Student: The target is restriction endonuclease subunit S from Eubacteriales, or possibly one domain of it. Its site is a helical stretch near the C-terminus.

Target sequence: MKHMSYFKLGDSSTTLNTGLVISRKKSEDDDGYKYKILTLRSFNENGYLDTQYLDGFISNEKLDDKQITQEGDIIVRLSYPNTAIYIPRELEGIVVTSLFIIIRIKTEYVLPKYVQIYLNSENVKRQLVGNIIGSVLSIVKASSFREIEIPIYPVEYQDKVIDMNELILKEKKLLNKLIEKKTMYHKGIMRKMFE

Starting binder: MKKEELQEIFEEIFEAFEKLLAKIESKFSEKIKKNKGISDDDIKEYLKKVINLLKKLLKFEDDLNPENGIKAIKAMKDLYEFFKKIQ

Backbone model:
């Protein structure tokens, strides 16, 4: 399908903010405002959040909404592999650190979930390689995301992209589960062989 | 039927599944290269049938009994009929 035009991620209808510098907000003791906090490990390379790898964080003050996940947010890790995730309603209220950027889109031209999927595309990954500022760990400048151009399709087609991505992830998860079960079965066979 | 026999049936279905997936994906690649009209709807139908088969296989492995085996075989046949349709 041919796209209609491009949406620049740095458009005025979008906010891009870096996350919290946590050293100034961390409580010195067990008293304070309790949060869950994003970690690099919680970003699964397939573009979703693994909540088992979230950490706890106790803040000395109530944190600003700019630094906490909201439904519709796109969170991108600045270090390799620059995975983008979409924040559904059930994952609101999680602290975002300066290891990430928060993208909030206020226009109807592009769906946030569609943008999140595009940001994980090979085209974007190749574009980001040219903006690396670190030699050991490839770290992308936050400002580089403002220059990314998102192809605009009719919203109906953006929904088709979203639906296709959901099916692909579901298939992959089921295949991985079958592989895990078969692997455990094979290990059991070999254990009996050595008894 | 003994559980050892049901496990062998599971393995046979899984191997047939792997081979059929390879054939379907090869056919998709062929049609895309020739610009012969594989629609998004065809791809979605494929993925939904694979997902259904995977669910039946997981249930069959988790609870080895003839009824779950039959359900897995029916889902496998449905995917095979899809492959025949896209020929």
């Amino acid at each position: 399908m041919k796209h209609m035009s491009y949406f620049k991620l740095g458009d005025s209808s979008t906010t891009l903010n870096t996350g919290l510098v946590i050293s100034r907000k961390k409580s010195e003791d067990d008293d304070g405002y309790k949060y869950k906090i994003l970690t690099l490990r919680s970003f699964n390379e397939n573009g979703y959040l693994d909540t088992q790898y979230l950490d706890g964080f106790i803040s000395n003050e109530k944190l600003d909404d700019k630094q906490i996940t909201q439904e519709g947010d796109i969170i991108v890790r600045l270090s390799y592999p620059n995975t983008a995730i979409y924040i559904p309603r059930e994952l609101e209220g999680i602290v975002v650190t300066s290891l990430f950027i928060i993208i909030r889109i206020k226009t109807e031209y592009v769906l946030p979930k569609y943008v999140q999927i595009y940001l994980n595309s090979e085209n974007v990954k190749r574009q980001l390689v040219g903006n690396i500022i670190g030699s050991v760990l490839s770290i992308v400048k936050a400002s580089s995301f403002r220059e990314i151009e998102i192809p605009i399709y009719p919203v109906e087609y953006q929904d088709k992209v979203i639906d296709m991505n959901e099916l692909i992830l579901k298939e992959k998860k089921l295949l991985n589960k079958l592989i895990e079960k078969k692997t455990m079965y094979h290990k059991g066979i070999m254990r009996k062989m050595f008894e | 039927m003994k559980k050892e026999e049901l496990q062998e049936i599971f393995e046979e279905i899984f191997e047939a599944f792997e081979k059929l997936l390879a054939k379907i994906e090869s056919k998709f690649s062929e049609k895309i290269k020739k610009n012969k009209g594989i629609s998004d709807d065809d791809i979605k139908e494929y993925l939904k049938k694979v997902i259904n088969l995977l669910k039946k296989l997981l249930k069959f492995e988790d609870d080895l009994n003839p009824e779950n085996g039959i359900k897995a075989i029916k889902a496998m046949k449905d995917l095979y009929e899809f492959f025949k349709k896209i020929q």

Tutor: The structures and binding outcomes here are all predictions, with no affinity experiments behind them. We compare each mutant with the parent sequence, the best design so far.

Student: The binder's Leu58, on helix 2, rests against the target's Leu174, Lys177, Leu178 and Lys181. What does Leu58Met do?

Tutor: Computed binding drops sharply, and no reliable bound arrangement emerges. Flexible methionine may fit less well than branched leucine, but there are no contacts to confirm that.

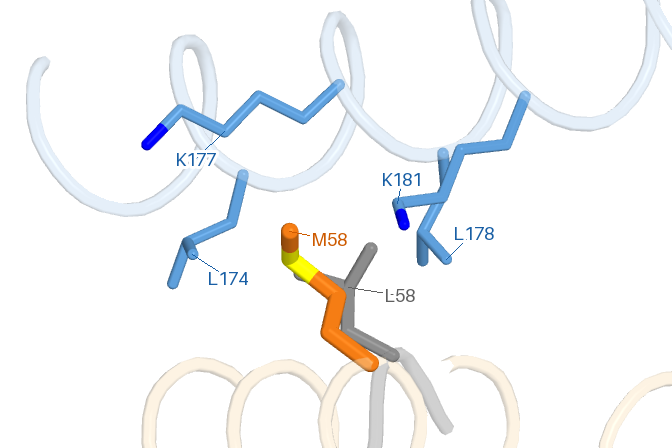
Leu58Met, with the old side chain in gray, the new one in orange, and target Leu174, Lys177, Leu178 and Lys181 in blue. Here and below, any dashes link polar atoms that lie close in one sampled model; the description keeps to bonds found in a majority of the models.

Student: What about Glu11Gln with Lys48Arg? Glu11, on helix 1, forms a salt bridge with target Lys182, and Lys48, on helix 2, lies against target Leu167.

Tutor: The modelled interaction is about as strong as before. Both new residues only graze those partners, while binder Phe14 settles against target Leu178 and Lys182, perhaps compensating. Neither mutation is kept.

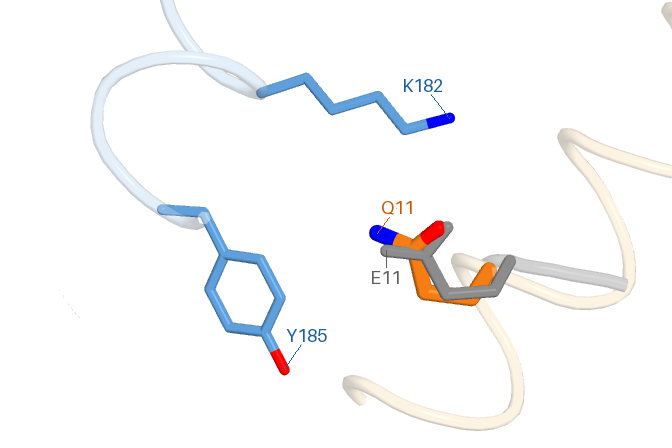
Glu11Gln, shown with target Lys182 and Tyr185.

Student: And Gln7Pro with Ile51Tyr? Gln7, on helix 1, has no stable target contact, while Ile51, on helix 2, sits among target Leu167, Lys170, Glu171 and Leu174.

Tutor: This mutant has much lower computed binding and cannot be placed with confidence. Proline could disrupt helix 1, or tyrosine could crowd the interface; their effects can't be separated.

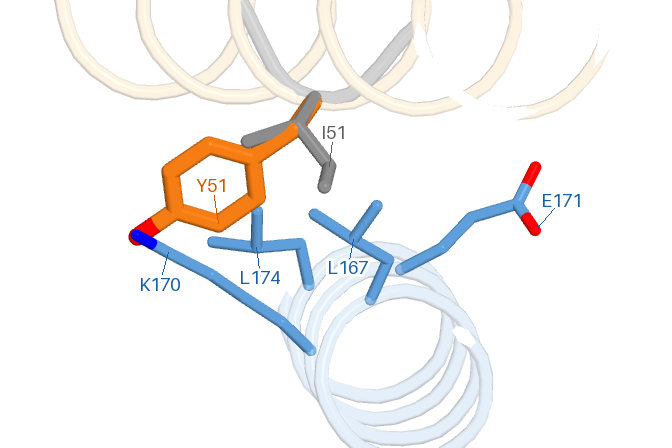
Ile51Tyr overlaid on the parent's pose, with target Leu167, Lys170, Glu171 and Leu174.

Student: Suppose we pair Asp40Trp with Leu58Asp. Asp40, on helix 2, only brushes target Tyr157 and Met164, and Leu58 has its leucine and lysine neighbors.

Tutor: Computed binding hardly moves, so the parent sequence stays. Trp40 hydrogen-bonds to Tyr157 and leans on Met164, which binder Lys44 lets go. Asp58 forms salt bridges with target Lys177 and Lys181. Either gain might offset the lost leucine packing.

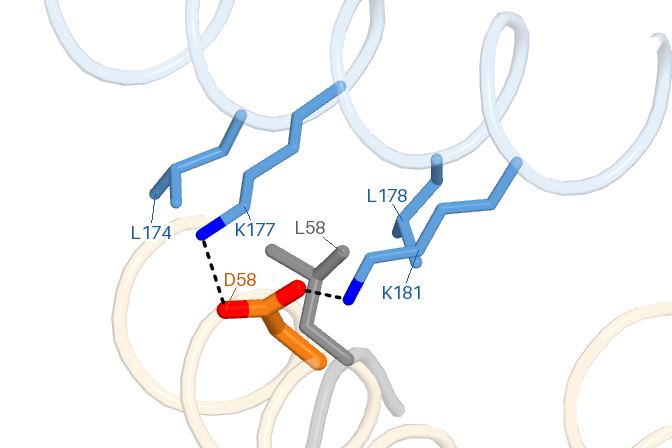
Leu58Asp, shown with target Leu174, Lys177, Leu178 and Lys181.

Student: How about Phe17Tyr with Ile51Met? Phe17, on helix 1, has no regular target partner, and Ile51 reaches from target Leu167 to Leu174.

Tutor: The modelled interaction gets far weaker, with no dependable pose. Both Ile51 replacements are consistent with a need for isoleucine's compact shape, but each comes with another mutation.

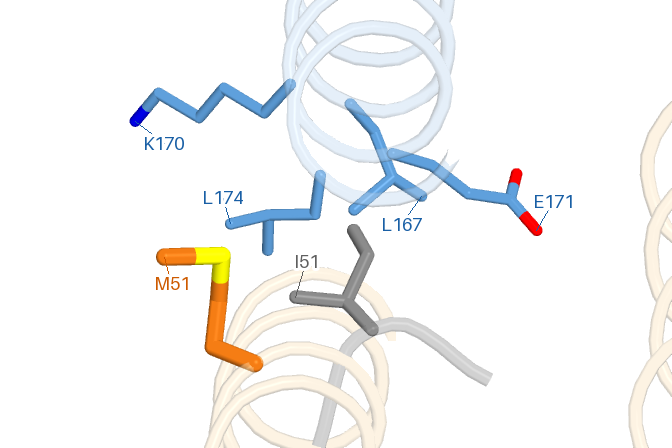
Ile51Met, shown with target Leu167, Lys170, Glu171 and Leu174.

Student: What happens with Leu47Phe and Leu58Pro? Leu47, on helix 2, touches target Leu167, while Leu58 covers the patch from target Leu174 to Lys181.

Tutor: Computed binding falls steeply, and the binder's placement is uncertain. Proline lacks the backbone hydrogen-bond donor a helix needs, so it is a plausible cause, though Phe47 may contribute.

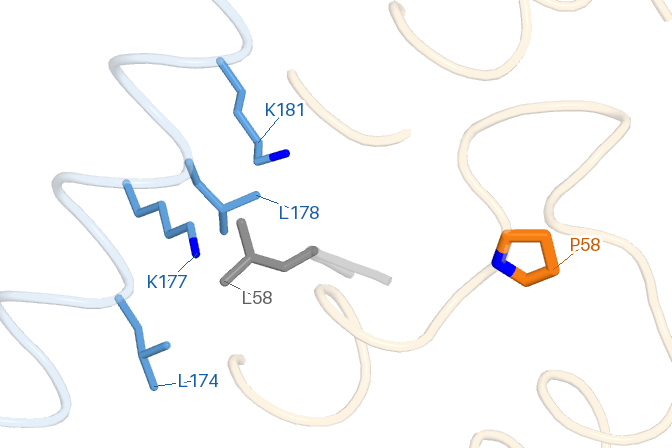
Leu58Pro overlaid on the parent's pose, with target Leu174, Lys177, Leu178 and Lys181.

Student: And Glu11Gln with Phe14Ser, both on helix 1? Glu11 pairs with target Lys182, and Phe14 just grazes target Leu178.

Tutor: The modelled interaction gets much stronger, and this mutant becomes the parent sequence. Gln11 lies against target Tyr185, while Ser14 only skims Leu178 and Lys182. Binder Phe10 and Phe17 now meet Leu178, and binder Glu18 takes over the Lys182 salt bridge, although Leu58 leaves target Lys181. Removing a bulky ring may let helix 1 settle better. Glu11Gln brings no gain alongside Lys48Arg, which points toward Phe14Ser, but neither is tested alone.

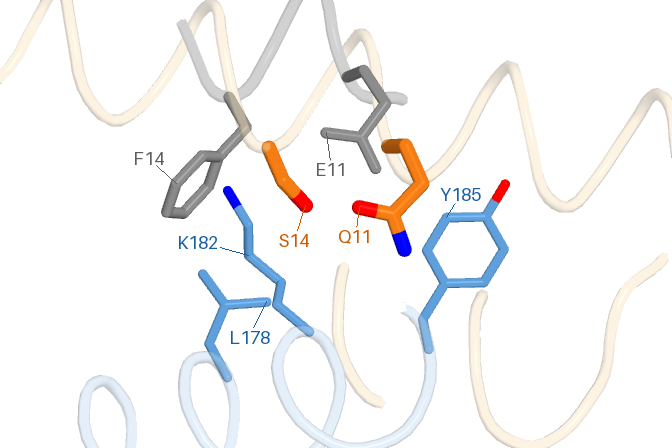
Glu11Gln and Phe14Ser, shown with target Leu178, Lys182 and Tyr185.

Student: In this parent, Lys44 on helix 2 contacts target Leu167. What does Lys44Phe do?

Tutor: Computed binding goes up, and the mutation is carried forward. Phe44 spreads across target Lys160, Asp163, Met164 and Leu167, and binder Asp40 gains a salt bridge with Lys160. The ring probably buries more nonpolar surface, and removing a positive charge may ease Lys160's approach.

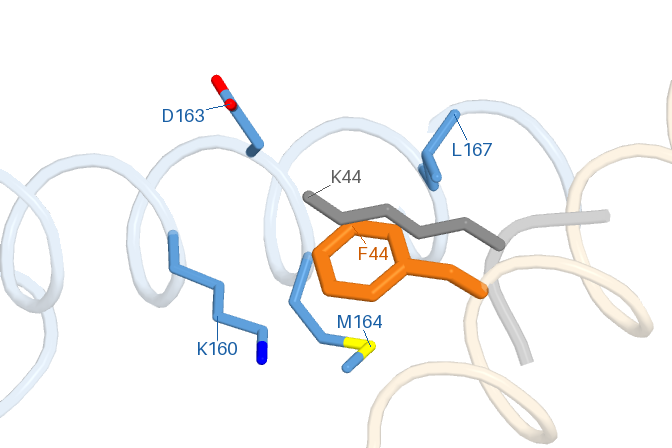
Lys44Phe, shown with target Lys160, Asp163, Met164 and Leu167.

Student: Glu61, on helix 2, lies along target Lys181 and forms a salt bridge with it. What about Glu61Tyr?

Tutor: That weakens the modelled interaction greatly. Tyr61 reaches target Leu178, Lys182 and Tyr185, with hydrogen bonds to the latter two. However, binder Phe10, Gln11 and Phe17 lose their respective contacts with target Leu178, Tyr185 and Leu175. In this mutant the ring seems to displace helix 1.

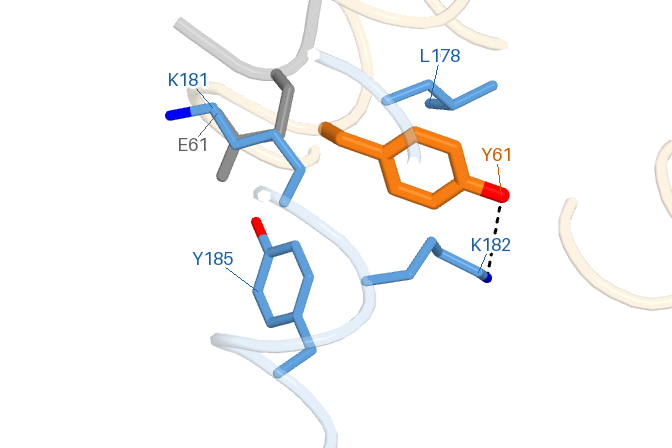
Glu61Tyr, shown with target Leu178, Lys181, Lys182 and Tyr185.

Student: And Leu21Lys? Leu21, on helix 1, makes only glancing contact with target Glu171 and Leu175.

Tutor: Computed binding goes down a long way. Lys21 finds no lasting target partner, and those same helix 1 contacts disappear, despite some added packing by helix 2. Leucine may help hold the helices in position, a job poorly suited to a charged residue.

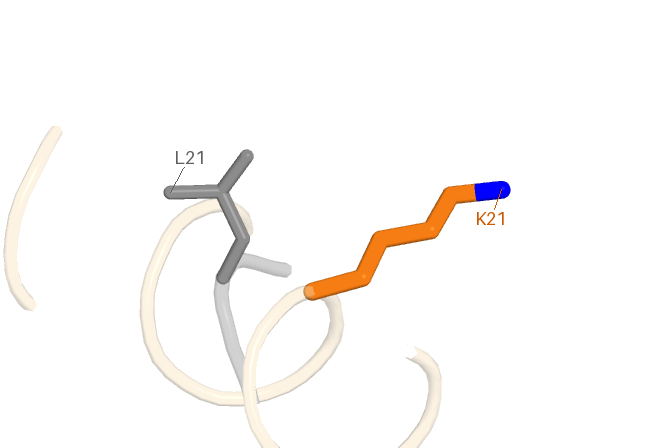
Leu21Lys, with the parent binder overlaid on the mutant's pose.

Student: What if Glu61Tyr comes with Ser39Thr? Ser39 is a loop residue without a consistent target contact, and Glu61 pairs with target Lys181.

Tutor: The modelled interaction is weaker than the parent's. Thr39 stays unengaged, and Tyr61 rests on target Leu178 and Lys181. Both Tyr61 mutants give up glutamate's salt bridge, and the one binder Asp62 forms with Lys181 apparently doesn't make up for the change.

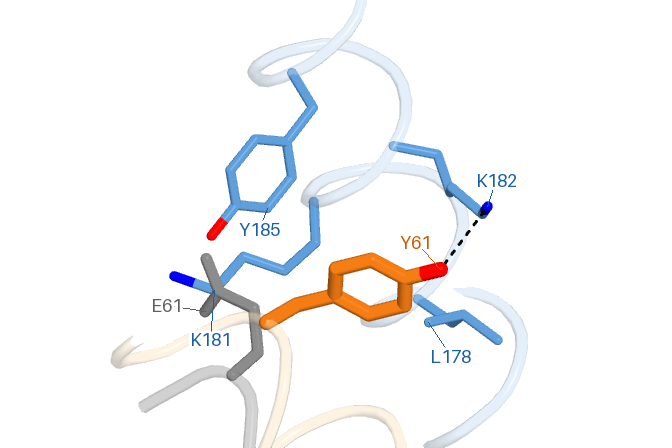
Glu61Tyr in the double mutant, with target Leu178, Lys181, Lys182 and Tyr185.

Student: Asp63 is another loop residue with no settled target contact. How does Asp63Asn fare?

Tutor: Computed binding is essentially unchanged, and the parent sequence stands. Binder Asp62 gains a salt bridge with target Lys181, but Asn63 remains uninvolved, which may explain the tolerance.

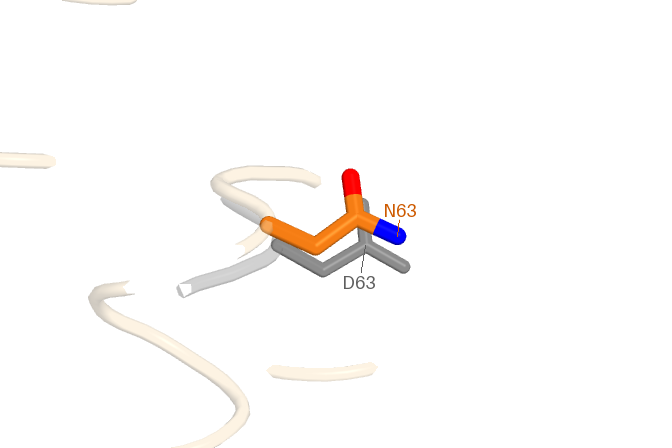
A close-up of Asp63Asn in the binder.

Student: Leu58 now touches target Leu174 and Lys177. What does Leu58Gln do?

Tutor: The modelled interaction becomes much weaker. Gln58 scarcely reaches either residue, and binder Phe10 loses target Leu178. Glutamine seems to offer neither leucine's fit nor aspartate's charge pairing.

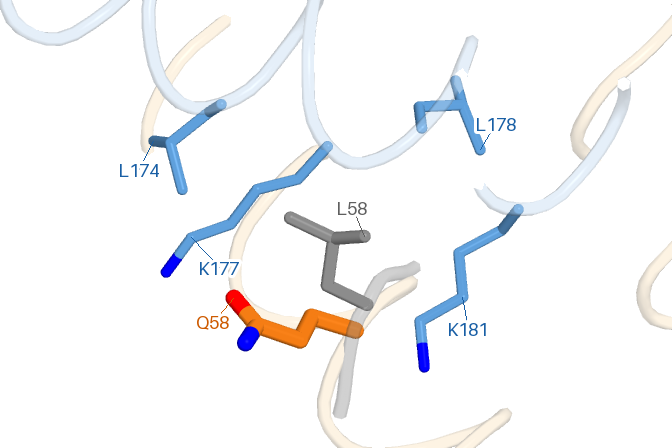
Leu58Gln, shown with target Leu174, Lys177, Leu178 and Lys181.

Student: What about Val50Asn with Leu54Tyr, on helix 2? Val50 meets target Glu171, and Leu54 nestles among target Leu174, Leu175 and Leu178.

Tutor: There is a large fall in computed binding. Asn50 hydrogen-bonds to Glu171, and Tyr54 touches Glu171 as well as the leucines, but binder Phe10, Gln11 and Phe17 each lose a contact. The larger tyrosine may wedge helix 1 away, though Asn50 could share the blame.

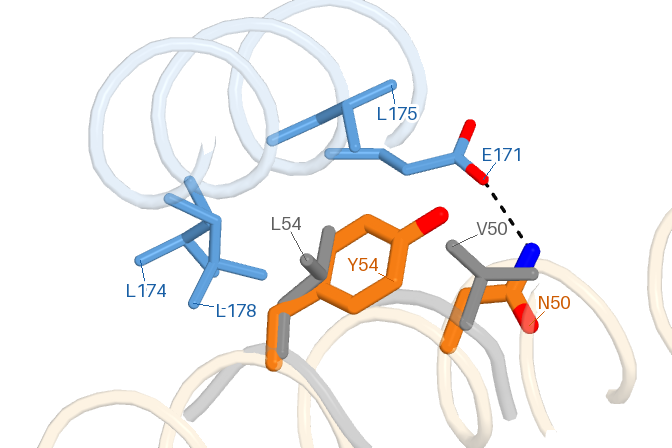
Val50Asn and Leu54Tyr, shown with target Glu171, Leu174, Leu175 and Leu178.

Student: And Asp40Val with Ile43Phe? Asp40 has its salt bridge with target Lys160, and Ile43, on helix 2, rests on target Met164.

Tutor: The modelled interaction holds about level, so neither is kept. Val40 loses the bridge and only brushes Met164, while Phe43 maintains the packing there. The bridge may be dispensable, or the larger ring may compensate.

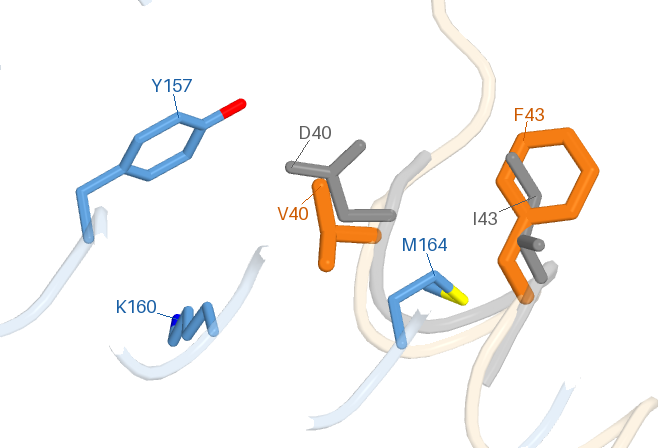
Asp40Val and Ile43Phe, shown with target Tyr157, Lys160 and Met164.

Student: Which design comes out best overall?

Tutor: The one carrying Glu11Gln, Phe14Ser and Lys44Phe. Its computed binding is far stronger than the starting binder's, and its interface is confidently predicted.

Final binder: MKKEELQEIFQEISEAFEKLLAKIESKFSEKIKKNKGISDDDIFEYLKKVINLLKKLLKFEDDLNPENGIKAIKAMKDLYEFFKKIQ

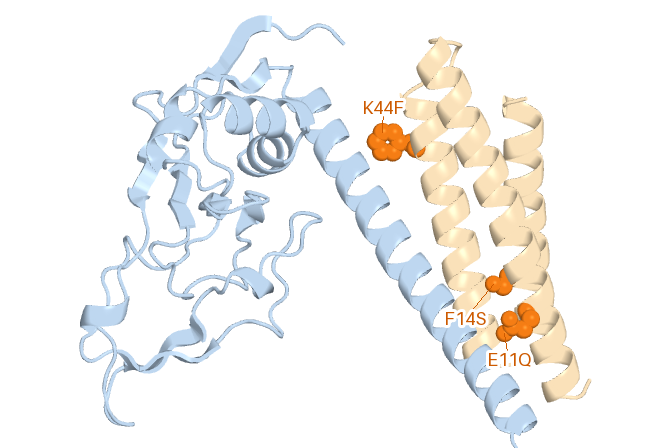
The whole final complex, with the target pale blue, the binder pale orange, and side chains that differ from the start as orange spheres.

Student: So what does this target want from a binder?

Tutor: The predictions favor nonpolar packing along the target helix from Met164 to Leu178. Binder helix 2 supplies an aromatic ring at 44 and branched aliphatic side chains at 43, 47, 50, 51, 54 and 58. Helix 1 adds Phe10 and Phe17 against target Leu178, contacts that appear when a small serine at 14 accompanies glutamine at 11. Acidic residues at binder positions 18, 40 and 61 pair with target Lys182, Lys160 and Lys181, though the one at 40 may be optional.

The predictions disfavor methionine or glutamine at 58, lysine at 21 and tyrosine at 61. Less certainly, because the mutations come in pairs, they disfavor helical prolines, replacing Ile51 and enlarging Leu54. They also favor keeping both helices engaged over gaining local contacts at helix 1's expense.